# Worked Rounds in Binder Design Against the YokE-like PH Domain Protein

The target is the YokE-like PH domain-containing protein from Leptospira.

Target sequence: MQTSDQIKSQIQSLLTNHPEISVDVLFLYVPEFKILHQFLDENETIKGYCIGLLEGKQKKYTAGKWLLVLTKKQIHLLRNPMLGNPTHIPIDFAELQNTSTKLGWFFGQIHLETETETFRLIQIGKKDFQFFLPSLQSYLK

Starting binder: MDIDNFDFDKFSRELLEELKEEAPALEDGKISIDEYKYAIRAFKRLLKNSDKIIKNANLSKKEAKELIDLLKKLEKSSKKELKKLQ

Predicted structure:
């Protein structure tokens, strides 16, 4: 299990070319980052992240705001609500059958499909989406 | 898509519906300063090219008026939200 400071350092490194994004502010206002360290293996390296709305069509998981974290090992979907318990959905790359991404006018969309579940993340900020899309696409072959 | 390099001769009803689908989130005030700046620039270019949009998406007179009204509303609301963040 990694420490929260190790996670913050990894995110800081990802944002080297984006000084307008404060990692401290990000951790303050995105509560999922505060608990992310609990779900990553000690050697699991973060390659990207985005924040979006998980559509409620699948009904198994609460619709609303979720953090997507991309690592070399897998995709992590994480929700840390103010009230109630956090939810973590790990998706190994080997479990993905159909995937797609789409950049709309202002927002990105990510579609992830496994044998049993479909996850669609929408309203992903355009800049965040374009920043991490190349990394995501390299793992979604 | 990049609004600065967008080919308005390829505008379609599908693209219009995507714009309408995304619009409520812009009014929610939960996007960044840079995203509002991009959105404002996009609405200005869409309005400037509205004749091409109307033609290429084959919009009725009613649909064209609704589009222009929507774009003006979105530009105004985005400027208002940007001011709050600055």
């Amino acid at each position: 299990m990694q420490t929260s400071d190790q996670i913050k350092s990894q995110i800081q490194s990802l944002l080297t070319n984006h000084p307008e994004i404060s990692v401290d502010v990000l951790f303050l206002y995105v509560p999922e980052f505060k608990i992310l360290h609990q779900f990553l293996d000690e050697n699991e390296t973060i390659k990207g992240y985005c924040i979006g709305l998980l559509e409620g069509k699948q009904k198994k998981y609460t619709a609303g705001k979720w953090l997507l974290v991309l690592t070399k090992k897998q995709i992590h979907l994480l929700r840390n609500p103010m009230l109630g318990n956090p939810t973590h959905i790990p998706i190994d790359f080997a479990e993905l059958q159909n995937t797609s991404t789409k950049l709309g006018w202002f927002f990105g969309q990510i579609h992830l499909e496994t044998e049993t579940e479909t996850f669609r993340l929408i309203q992903i900020g355009k800049k965040d989406f374009q920043f991490f899309l190349p990394s995501l696409q390299s793992y979604l072959k | 898509m990049d609004i600065d390099n967008f080919d308005f001769d390829k505008f379609s009803r599908e693209l219009l519906e995507e714009l309408k689908e995304e619009a409520p989130a812009l009014e929610d005030g939960k996007i960044s300063i840079d995203e509002y700046k991009y959105a404002i620039r996009a609405f200005k270019r869409l309005l400037k090219n509205s004749d091409k949009i109307i033609k290429n998406a084959n919009l009725s007179k009613k649909e064209a008026k609704e589009l222009i009204d929507l774009l003006k509303k979105l530009e105004k609301s985005s400027k208002k939200e940007l001011k709050k963040l600055q």

Every structure and every verdict on binding below is computed by a model; none has been measured.

## Round 1: methionine 1 to glutamine, glutamate 22 to lysine

Q: On the starting binder, Met1 lies in the N-terminal loop, against the target's Trp105, with a backbone hydrogen bond to the target's Lys126. Glu22, on helix 1, packs against Gly104, Trp105 and Phe107 of the target, and its side chain hydrogen-bonds to the backbone of Trp105, Phe106 and Phe107. What does changing methionine 1 to glutamine and glutamate 22 to lysine do to the binder's affinity for the target?

A: Lowers it, by a large predicted margin, so the starting binder remains the incumbent. The model cannot place either new residue reliably. A likely reason is that lysine reverses the charge at position 22 and cannot replace the carboxylate's bonds to the target backbone, though the two edits are not separated.

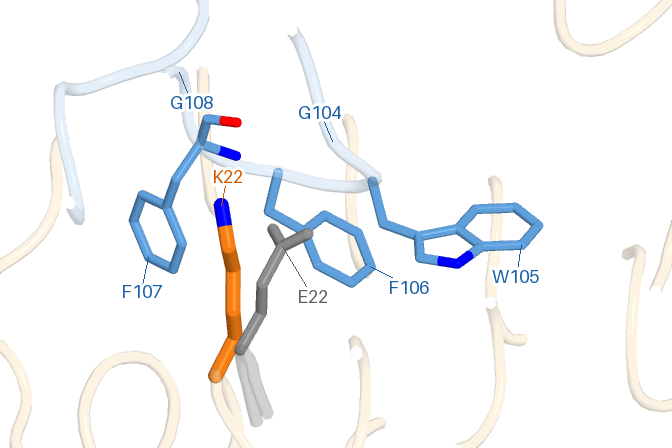
Glutamate 22 to lysine, laid onto the earlier design's pose, near target Gly104, Trp105, Phe106, Phe107 and Gly108; old side chain gray, new one orange, target residues blue. Here and below, any dashes link polar atoms that lie close in one sampled model; the description keeps to bonds found in a majority of the models.

## Round 2: methionine 1 to phenylalanine, phenylalanine 11 to asparagine

Q: Met1 has the contacts just described. Phe11, in the loop before helix 1, also packs on the target's Trp105. Verdict on changing methionine 1 to phenylalanine and phenylalanine 11 to asparagine?

A: Detrimental, and heavily so in the prediction; the incumbent is unchanged. Neither new side chain gets a dependable position. Asparagine is small and polar, so it probably makes a poor substitute for an aromatic ring against tryptophan, but the change at Met1 may share the blame.

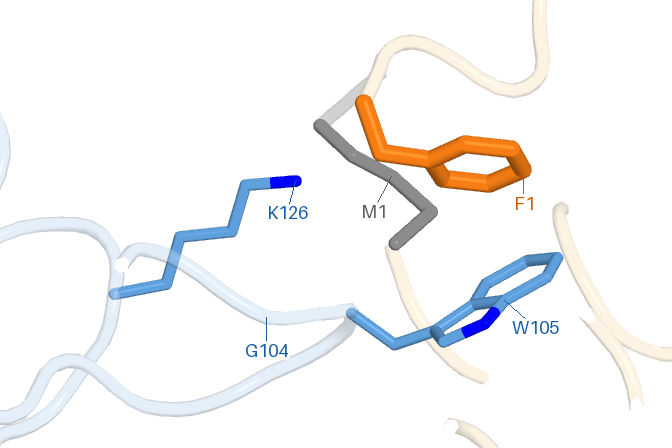
Methionine 1 to phenylalanine, with target Gly104, Trp105 and Lys126.

## Round 3: alanine 39 to arginine

Q: Ala39 sits on helix 2, its small side chain against the target's Phe106. Would alanine 39 to arginine leave the binder binding the target any differently from the incumbent?

A: Yes, more weakly, according to the prediction, and the incumbent stays. The model gives no trustworthy placement for the arginine. The inference is one of size and charge: a long, charged chain probably does not fit where a methyl group met an aromatic ring.

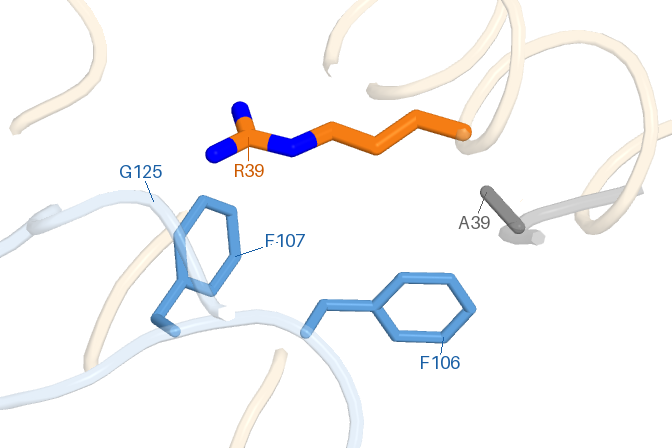
Alanine 39 to arginine, with target Phe106, Phe107 and Gly125.

## Round 4: leucine 26 to alanine

Q: Leu26, on helix 1, packs against both Phe106 and Phe107 of the target. Claim: the leucine 26 to alanine variant is a better binder than the incumbent. Agree or disagree?

A: Disagree; it is predicted to bind far worse, and the incumbent holds its place. The interface around the new alanine is not modelled with any confidence. Alanine keeps the nonpolar character but loses most of the bulk, which probably leaves the two phenylalanines poorly covered.

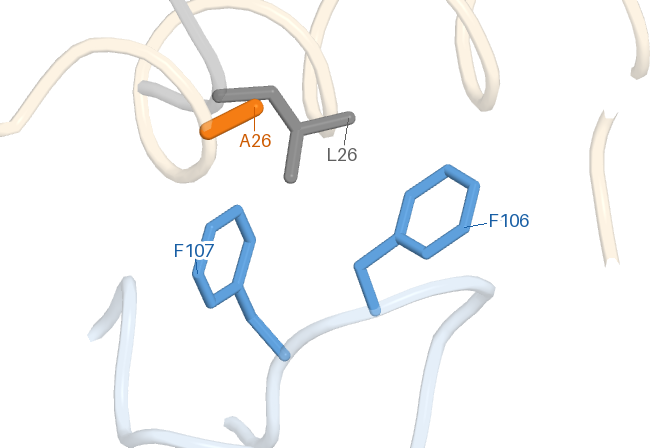
Leucine 26 to alanine, laid onto the earlier design's pose, with target Phe106 and Phe107.

## Round 5: leucine 15 to aspartate

Q: Leu15, on helix 1, packs on the target's Trp105 and makes a backbone hydrogen bond to it. What does leucine 15 to aspartate do to the binder's affinity for the target?

A: Raises it, plainly, in the model's estimate, and this variant becomes the incumbent. Asp15 keeps both the packing and the backbone bond to Trp105. Elsewhere, the binder's Glu18 now packs on Trp105, its Asp34 packs on target Lys127, and its Ile33 gains a backbone hydrogen bond to target Asp24. The contacts show that aspartate is tolerated here, but not clearly why it is favored.

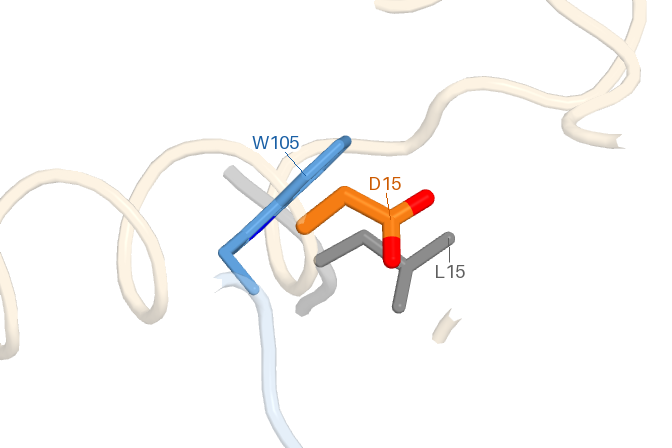
Leucine 15 to aspartate, with target Trp105.

## Round 6: tyrosine 38 to leucine

Q: Tyr38, on helix 2, packs on Phe106 and Lys126 of the target and hydrogen-bonds to that lysine. Verdict on tyrosine 38 to leucine?

A: Detrimental, with a large predicted loss; the round 5 design stays the incumbent. Leu38 only grazes Lys126 and no longer packs on Phe106, while Glu18 picks up packing on target Gly104. Leucine has neither the aromatic ring nor the hydroxyl, so it probably cannot serve both the phenylalanine and the lysine as tyrosine does.

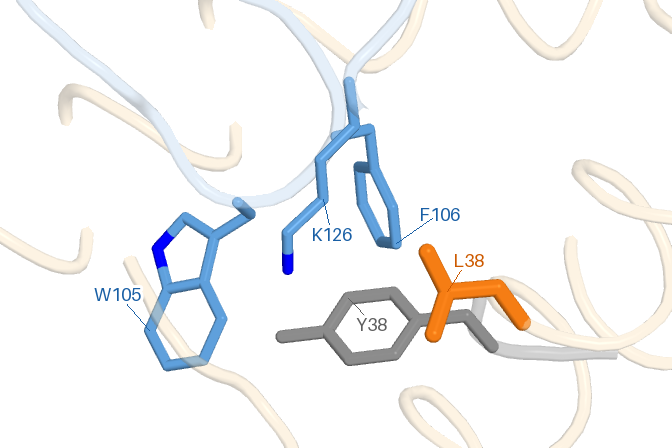
Tyrosine 38 to leucine, with target Trp105, Phe106 and Lys126.

## Round 7: aspartate 15 to glutamine, glutamate 18 to tryptophan

Q: Asp15 packs on the target's Trp105 and bonds to it through its backbone. Glu18, one turn along helix 1, forms a salt bridge with target Lys102 and also packs on Trp105. Would changing aspartate 15 to glutamine and glutamate 18 to tryptophan leave the binder binding the target any differently from the incumbent?

A: Yes, more weakly, by the model's reckoning, and the incumbent is kept. Gln15 retains both of its contacts. Trp18 packs on Lys102, Gly104 and Gln109 of the target, but an uncharged ring cannot form the salt bridge, which is a probable part of the cost. The binder's Leu46 also loses its packing on Trp105. The two edits cannot be told apart.

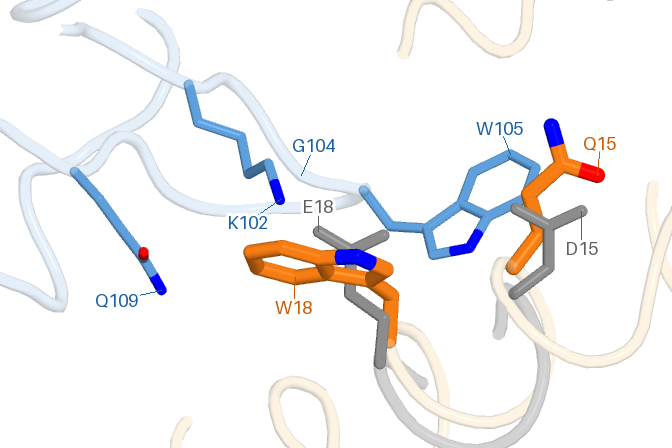
Aspartate 15 to glutamine and glutamate 18 to tryptophan, with target Lys102, Gly104, Trp105 and Gln109.

## Round 8: aspartate 2 to glutamate, isoleucine 31 to valine

Q: Asp2, in the N-terminal loop, has no steady contact with the target. Ile31, in the loop between helices 1 and 2, packs on the target's Phe107. Claim: the variant with aspartate 2 to glutamate and isoleucine 31 to valine is a better binder than the incumbent. Agree or disagree?

A: Agree, it is predicted to bind better, and it takes over as the incumbent. Glu2 now forms a salt bridge with target Lys126, while Val31 still packs on Phe107. The binder's Glu35 also comes to pack on Lys126. The longer acid's new salt bridge is a plausible source of the gain, but valine's share is unknown.

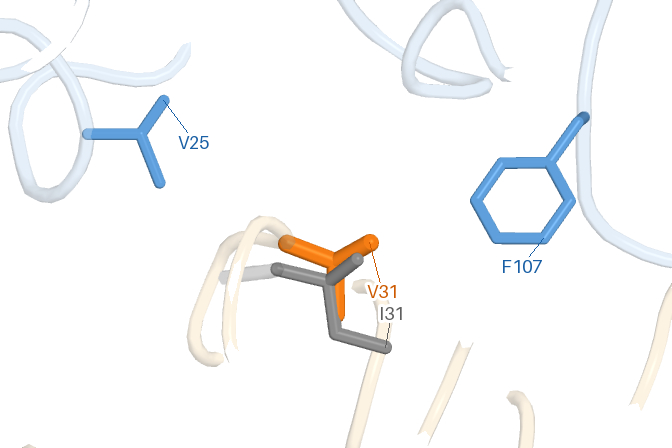
Isoleucine 31 to valine, with target Val25 and Phe107.

## Round 9: isoleucine 3 to leucine, arginine 45 to lysine

Q: Ile3, in the N-terminal loop, just brushes the target's Trp105. Arg45, on helix 2, has no steady contact with the target. What does changing isoleucine 3 to leucine and arginine 45 to lysine do to the binder's affinity for the target?

A: Lowers it, the model predicts, so the round 8 design remains the incumbent. Neither new residue holds a steady contact. So slight a loss of contact at position 3 does not really explain the result.

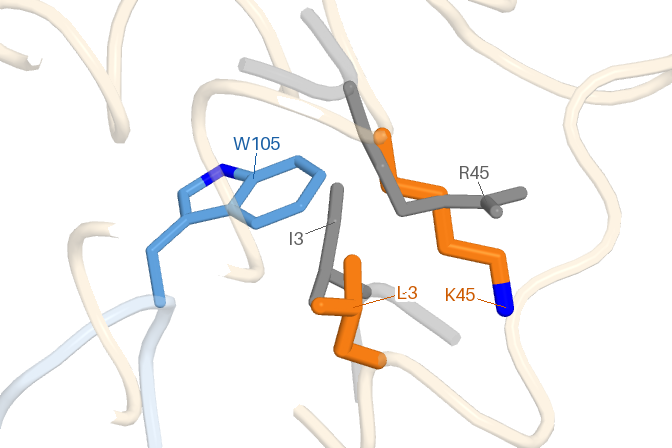
Isoleucine 3 to leucine and arginine 45 to lysine, with target Trp105.

## Round 10: phenylalanine 11 to leucine, leucine 19 to proline

Q: Phe11 packs on the target's Trp105. Leu19, on helix 1, packs on both Trp105 and Phe106. Verdict on changing phenylalanine 11 to leucine and leucine 19 to proline?

A: Detrimental, severely so in the prediction, and the incumbent stands. The binder is modelled in a different pose: Leu11 packs on target Phe27, and Pro19 scarcely meets target Met82. Proline tends to disrupt a helix, so it may well be behind the shift, though the edit at Phe11 came with it.

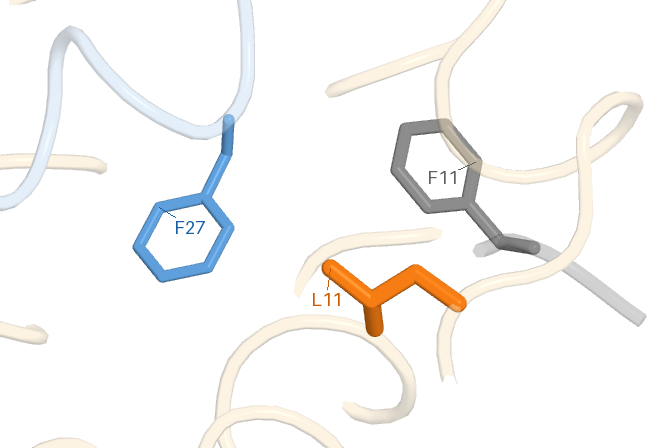
Phenylalanine 11 to leucine, with the old binder laid onto the new pose, and target Phe27.

## Round 11: isoleucine 3 to leucine

Q: Here the edit at Ile3, which only skims the target's Trp105, is made alone. Would isoleucine 3 to leucine leave the binder binding the target any differently from the incumbent?

A: Yes, more weakly, on the model's prediction; the incumbent is not replaced. This happens even though Leu3 packs on Trp105, Met1 gains a backbone-to-backbone hydrogen bond with target Gly104, and Glu2 gains a hydrogen bond to target Gln130. Glu22 loses its bond to the backbone of Phe107, which may matter, but the contacts as a whole do not settle the question.

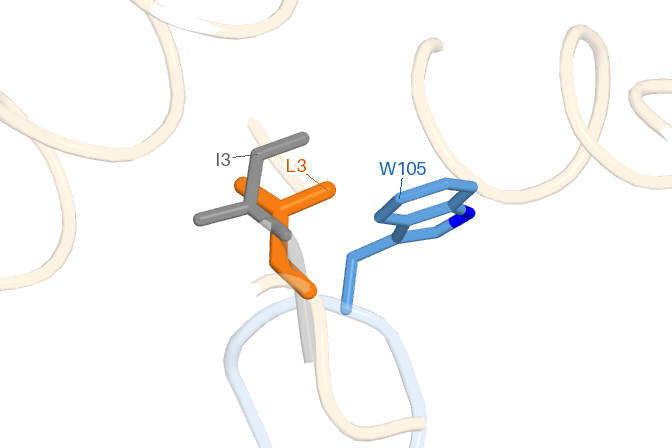
Isoleucine 3 to leucine, with target Trp105.

## Round 12: alanine 23 to valine, glutamate 35 to tyrosine

Q: Ala23, on helix 1, packs on the target's Phe106. Glu35, on helix 2, packs on Gly125 and Lys126 of the target, and its side chain hydrogen-bonds to the backbone of Lys126 and Lys127. Claim: the variant with alanine 23 to valine and glutamate 35 to tyrosine is a better binder than the incumbent. Agree or disagree?

A: Disagree; the prediction has it binding far worse, and the incumbent carries on. Neither new residue is placed with confidence. Tyrosine lacks the carboxylate that held the target backbone, a likely part of the loss, but the bulkier valine could also contribute.

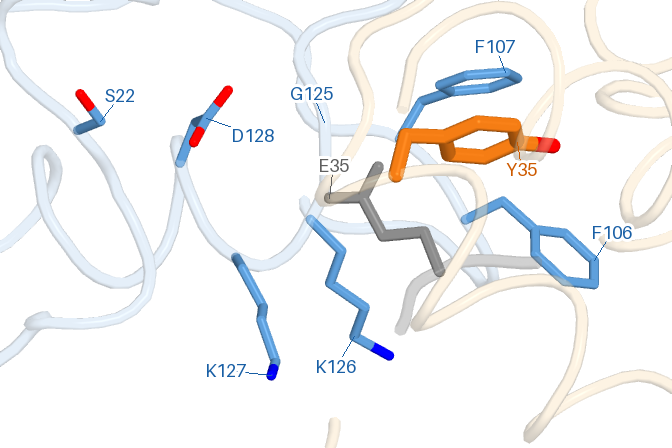
Glutamate 35 to tyrosine, with target Ser22, Phe106, Phe107, Gly125, Lys126, Lys127 and Asp128.

## Round 13: glutamate 22 to aspartate, alanine 23 to serine

Q: Glu22 packs on Gly104, Trp105 and Phe107 of the target and bonds to the backbone of Trp105, Phe106 and Phe107. Its neighbor Ala23 packs on Phe106. What does changing glutamate 22 to aspartate and alanine 23 to serine do to the binder's affinity for the target?

A: Lowers it, in the model's view, and the incumbent is retained. Asp22 keeps the backbone bonds and packs on Phe106, but no longer packs on Trp105; Ser23 still packs on Phe106. The shorter acid probably covers the tryptophan less well, though serine's added polarity may also count.

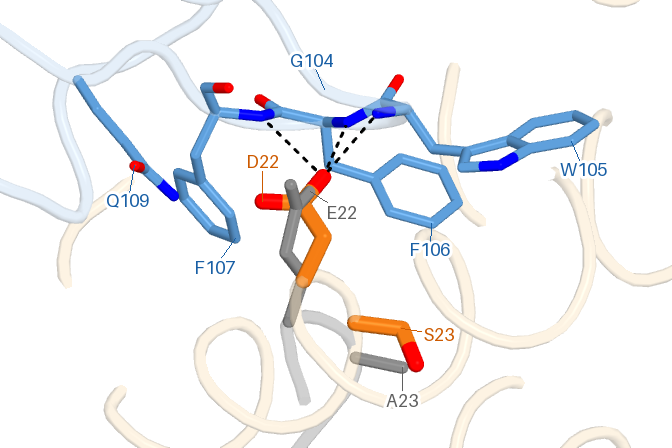
Glutamate 22 to aspartate and alanine 23 to serine, with target Gly104, Trp105, Phe106, Phe107 and Gln109.

## Round 14: aspartate 34 to proline, glutamate 35 to aspartate

Q: Asp34, near the start of helix 2, packs on the target's Lys127 and forms a salt bridge with it. Glu35 packs on Gly125 and Lys126 and bonds to the backbone of Lys126 and Lys127. Verdict on changing aspartate 34 to proline and glutamate 35 to aspartate?

A: Beneficial, by a plain predicted margin, and this variant becomes the incumbent. Pro34 packs on Glu20, Ile21 and Lys127 of the target. Asp35 keeps its backbone bonds and adds one to Asp128, despite the like charge of that residue nearby. Glu2 switches its salt bridge to Lys127, which may make up for the one lost at position 34. The pair's gain cannot be divided.

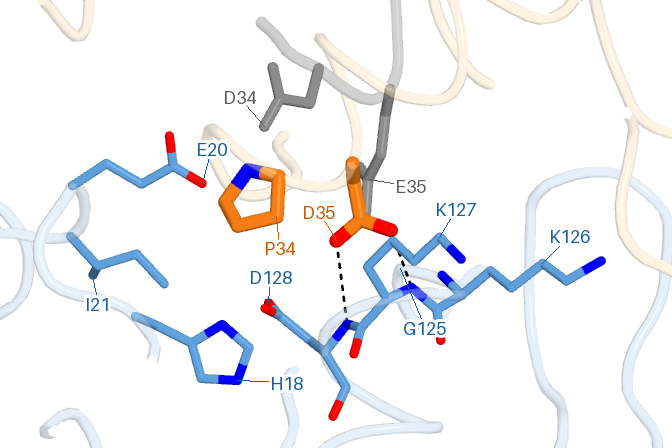
Aspartate 34 to proline and glutamate 35 to aspartate, with target His18, Glu20, Ile21, Gly125, Lys126, Lys127 and Asp128.

## Round 15: leucine 19 to phenylalanine, serine 50 to alanine

Q: Leu19 packs on Trp105 and Phe106 of the target. Ser50, at the far end of helix 2, has no steady target contact. Would changing leucine 19 to phenylalanine and serine 50 to alanine leave the binder binding the target any differently from the incumbent?

A: Yes, more weakly, as modelled, and the round 14 design remains the incumbent. Phe19 packs on the same two residues, and Ala50 touches nothing steadily. However, Asp15 stops packing on Trp105, Glu22 on Phe106, and Pro34 on Glu20. The larger ring possibly crowds its neighbors.

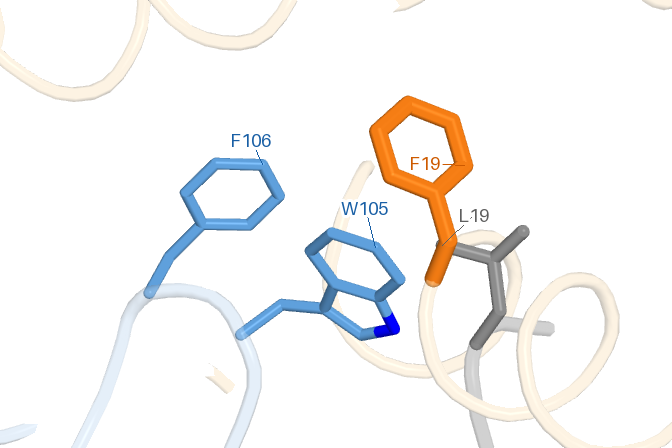
Leucine 19 to phenylalanine, with target Trp105 and Phe106.

## Round 16: valine 31 to alanine

Q: In the incumbent, Val31 packs on the target's Gly125. Claim: the valine 31 to alanine variant is a better binder than the incumbent. Agree or disagree?

A: Disagree; it is predicted to bind worse, and the incumbent stays. Ala31 has no steady contact with the target, and Asp35 loses its bond to the backbone of Asp128. Alanine is probably too small to reach the surface that valine covers.

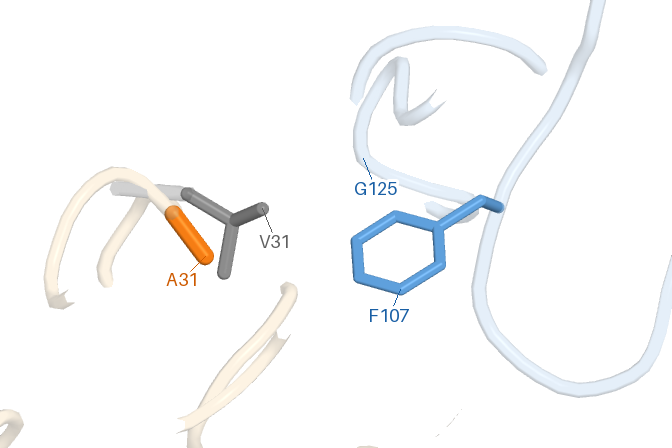
Valine 31 to alanine, with target Phe107 and Gly125.

## The final design

The best design overall is the one from round 14. It differs from the starting binder by leucine 15 to aspartate, aspartate 2 to glutamate, isoleucine 31 to valine, aspartate 34 to proline and glutamate 35 to aspartate, and it is predicted to bind far more strongly than the start.

Final binder: MEIDNFDFDKFSREDLEELKEEAPALEDGKVSIPDYKYAIRAFKRLLKNSDKIIKNANLSKKEAKELIDLLKKLEKSSKKELKKLQ

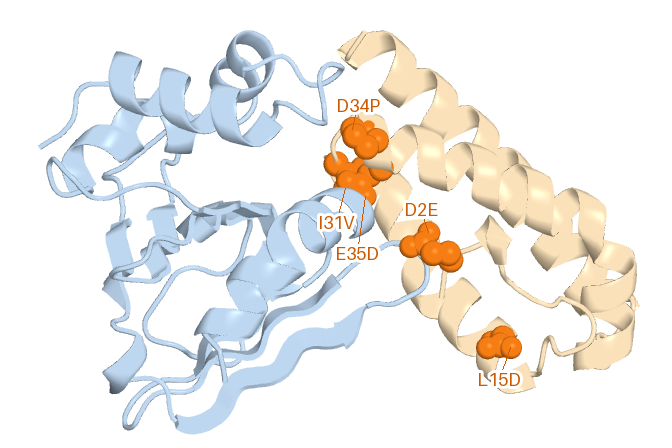
The whole final complex, target pale blue and binder pale orange, with the side chains that differ from the start as orange spheres.

## What this target wants from a binder

The predictions favor a nonpolar face built around the target's Trp105, Phe106 and Phe107. Leu26 needs its bulk, Ala39 needs to stay small, and Tyr38 needs its ring and hydroxyl; each of these rests on a single edit made alone. Phe11 and Leu19 also appear worth keeping, though they were only ever changed alongside other residues. Position 31 suits a branched nonpolar side chain better than alanine.

Around that face, the predictions favor acids. Glutamate at 22 and an acid at 35 can hold the target's backbone, and glutamate at 2 can reach Lys126 or Lys127. Aspartate at 15 does better than leucine, for reasons the contacts leave open. Proline at 34 is promising, but its benefit is tied to the aspartate beside it.

What the predictions advise against is a long charged chain at 39, a trimmed side chain at 26 or 31, and leucine at 3 or 38. Reversing the charge at 22, putting proline within helix 1 at 19, and replacing the acid at 35 with tyrosine also look unwise, with the reservation that each was tried only in company.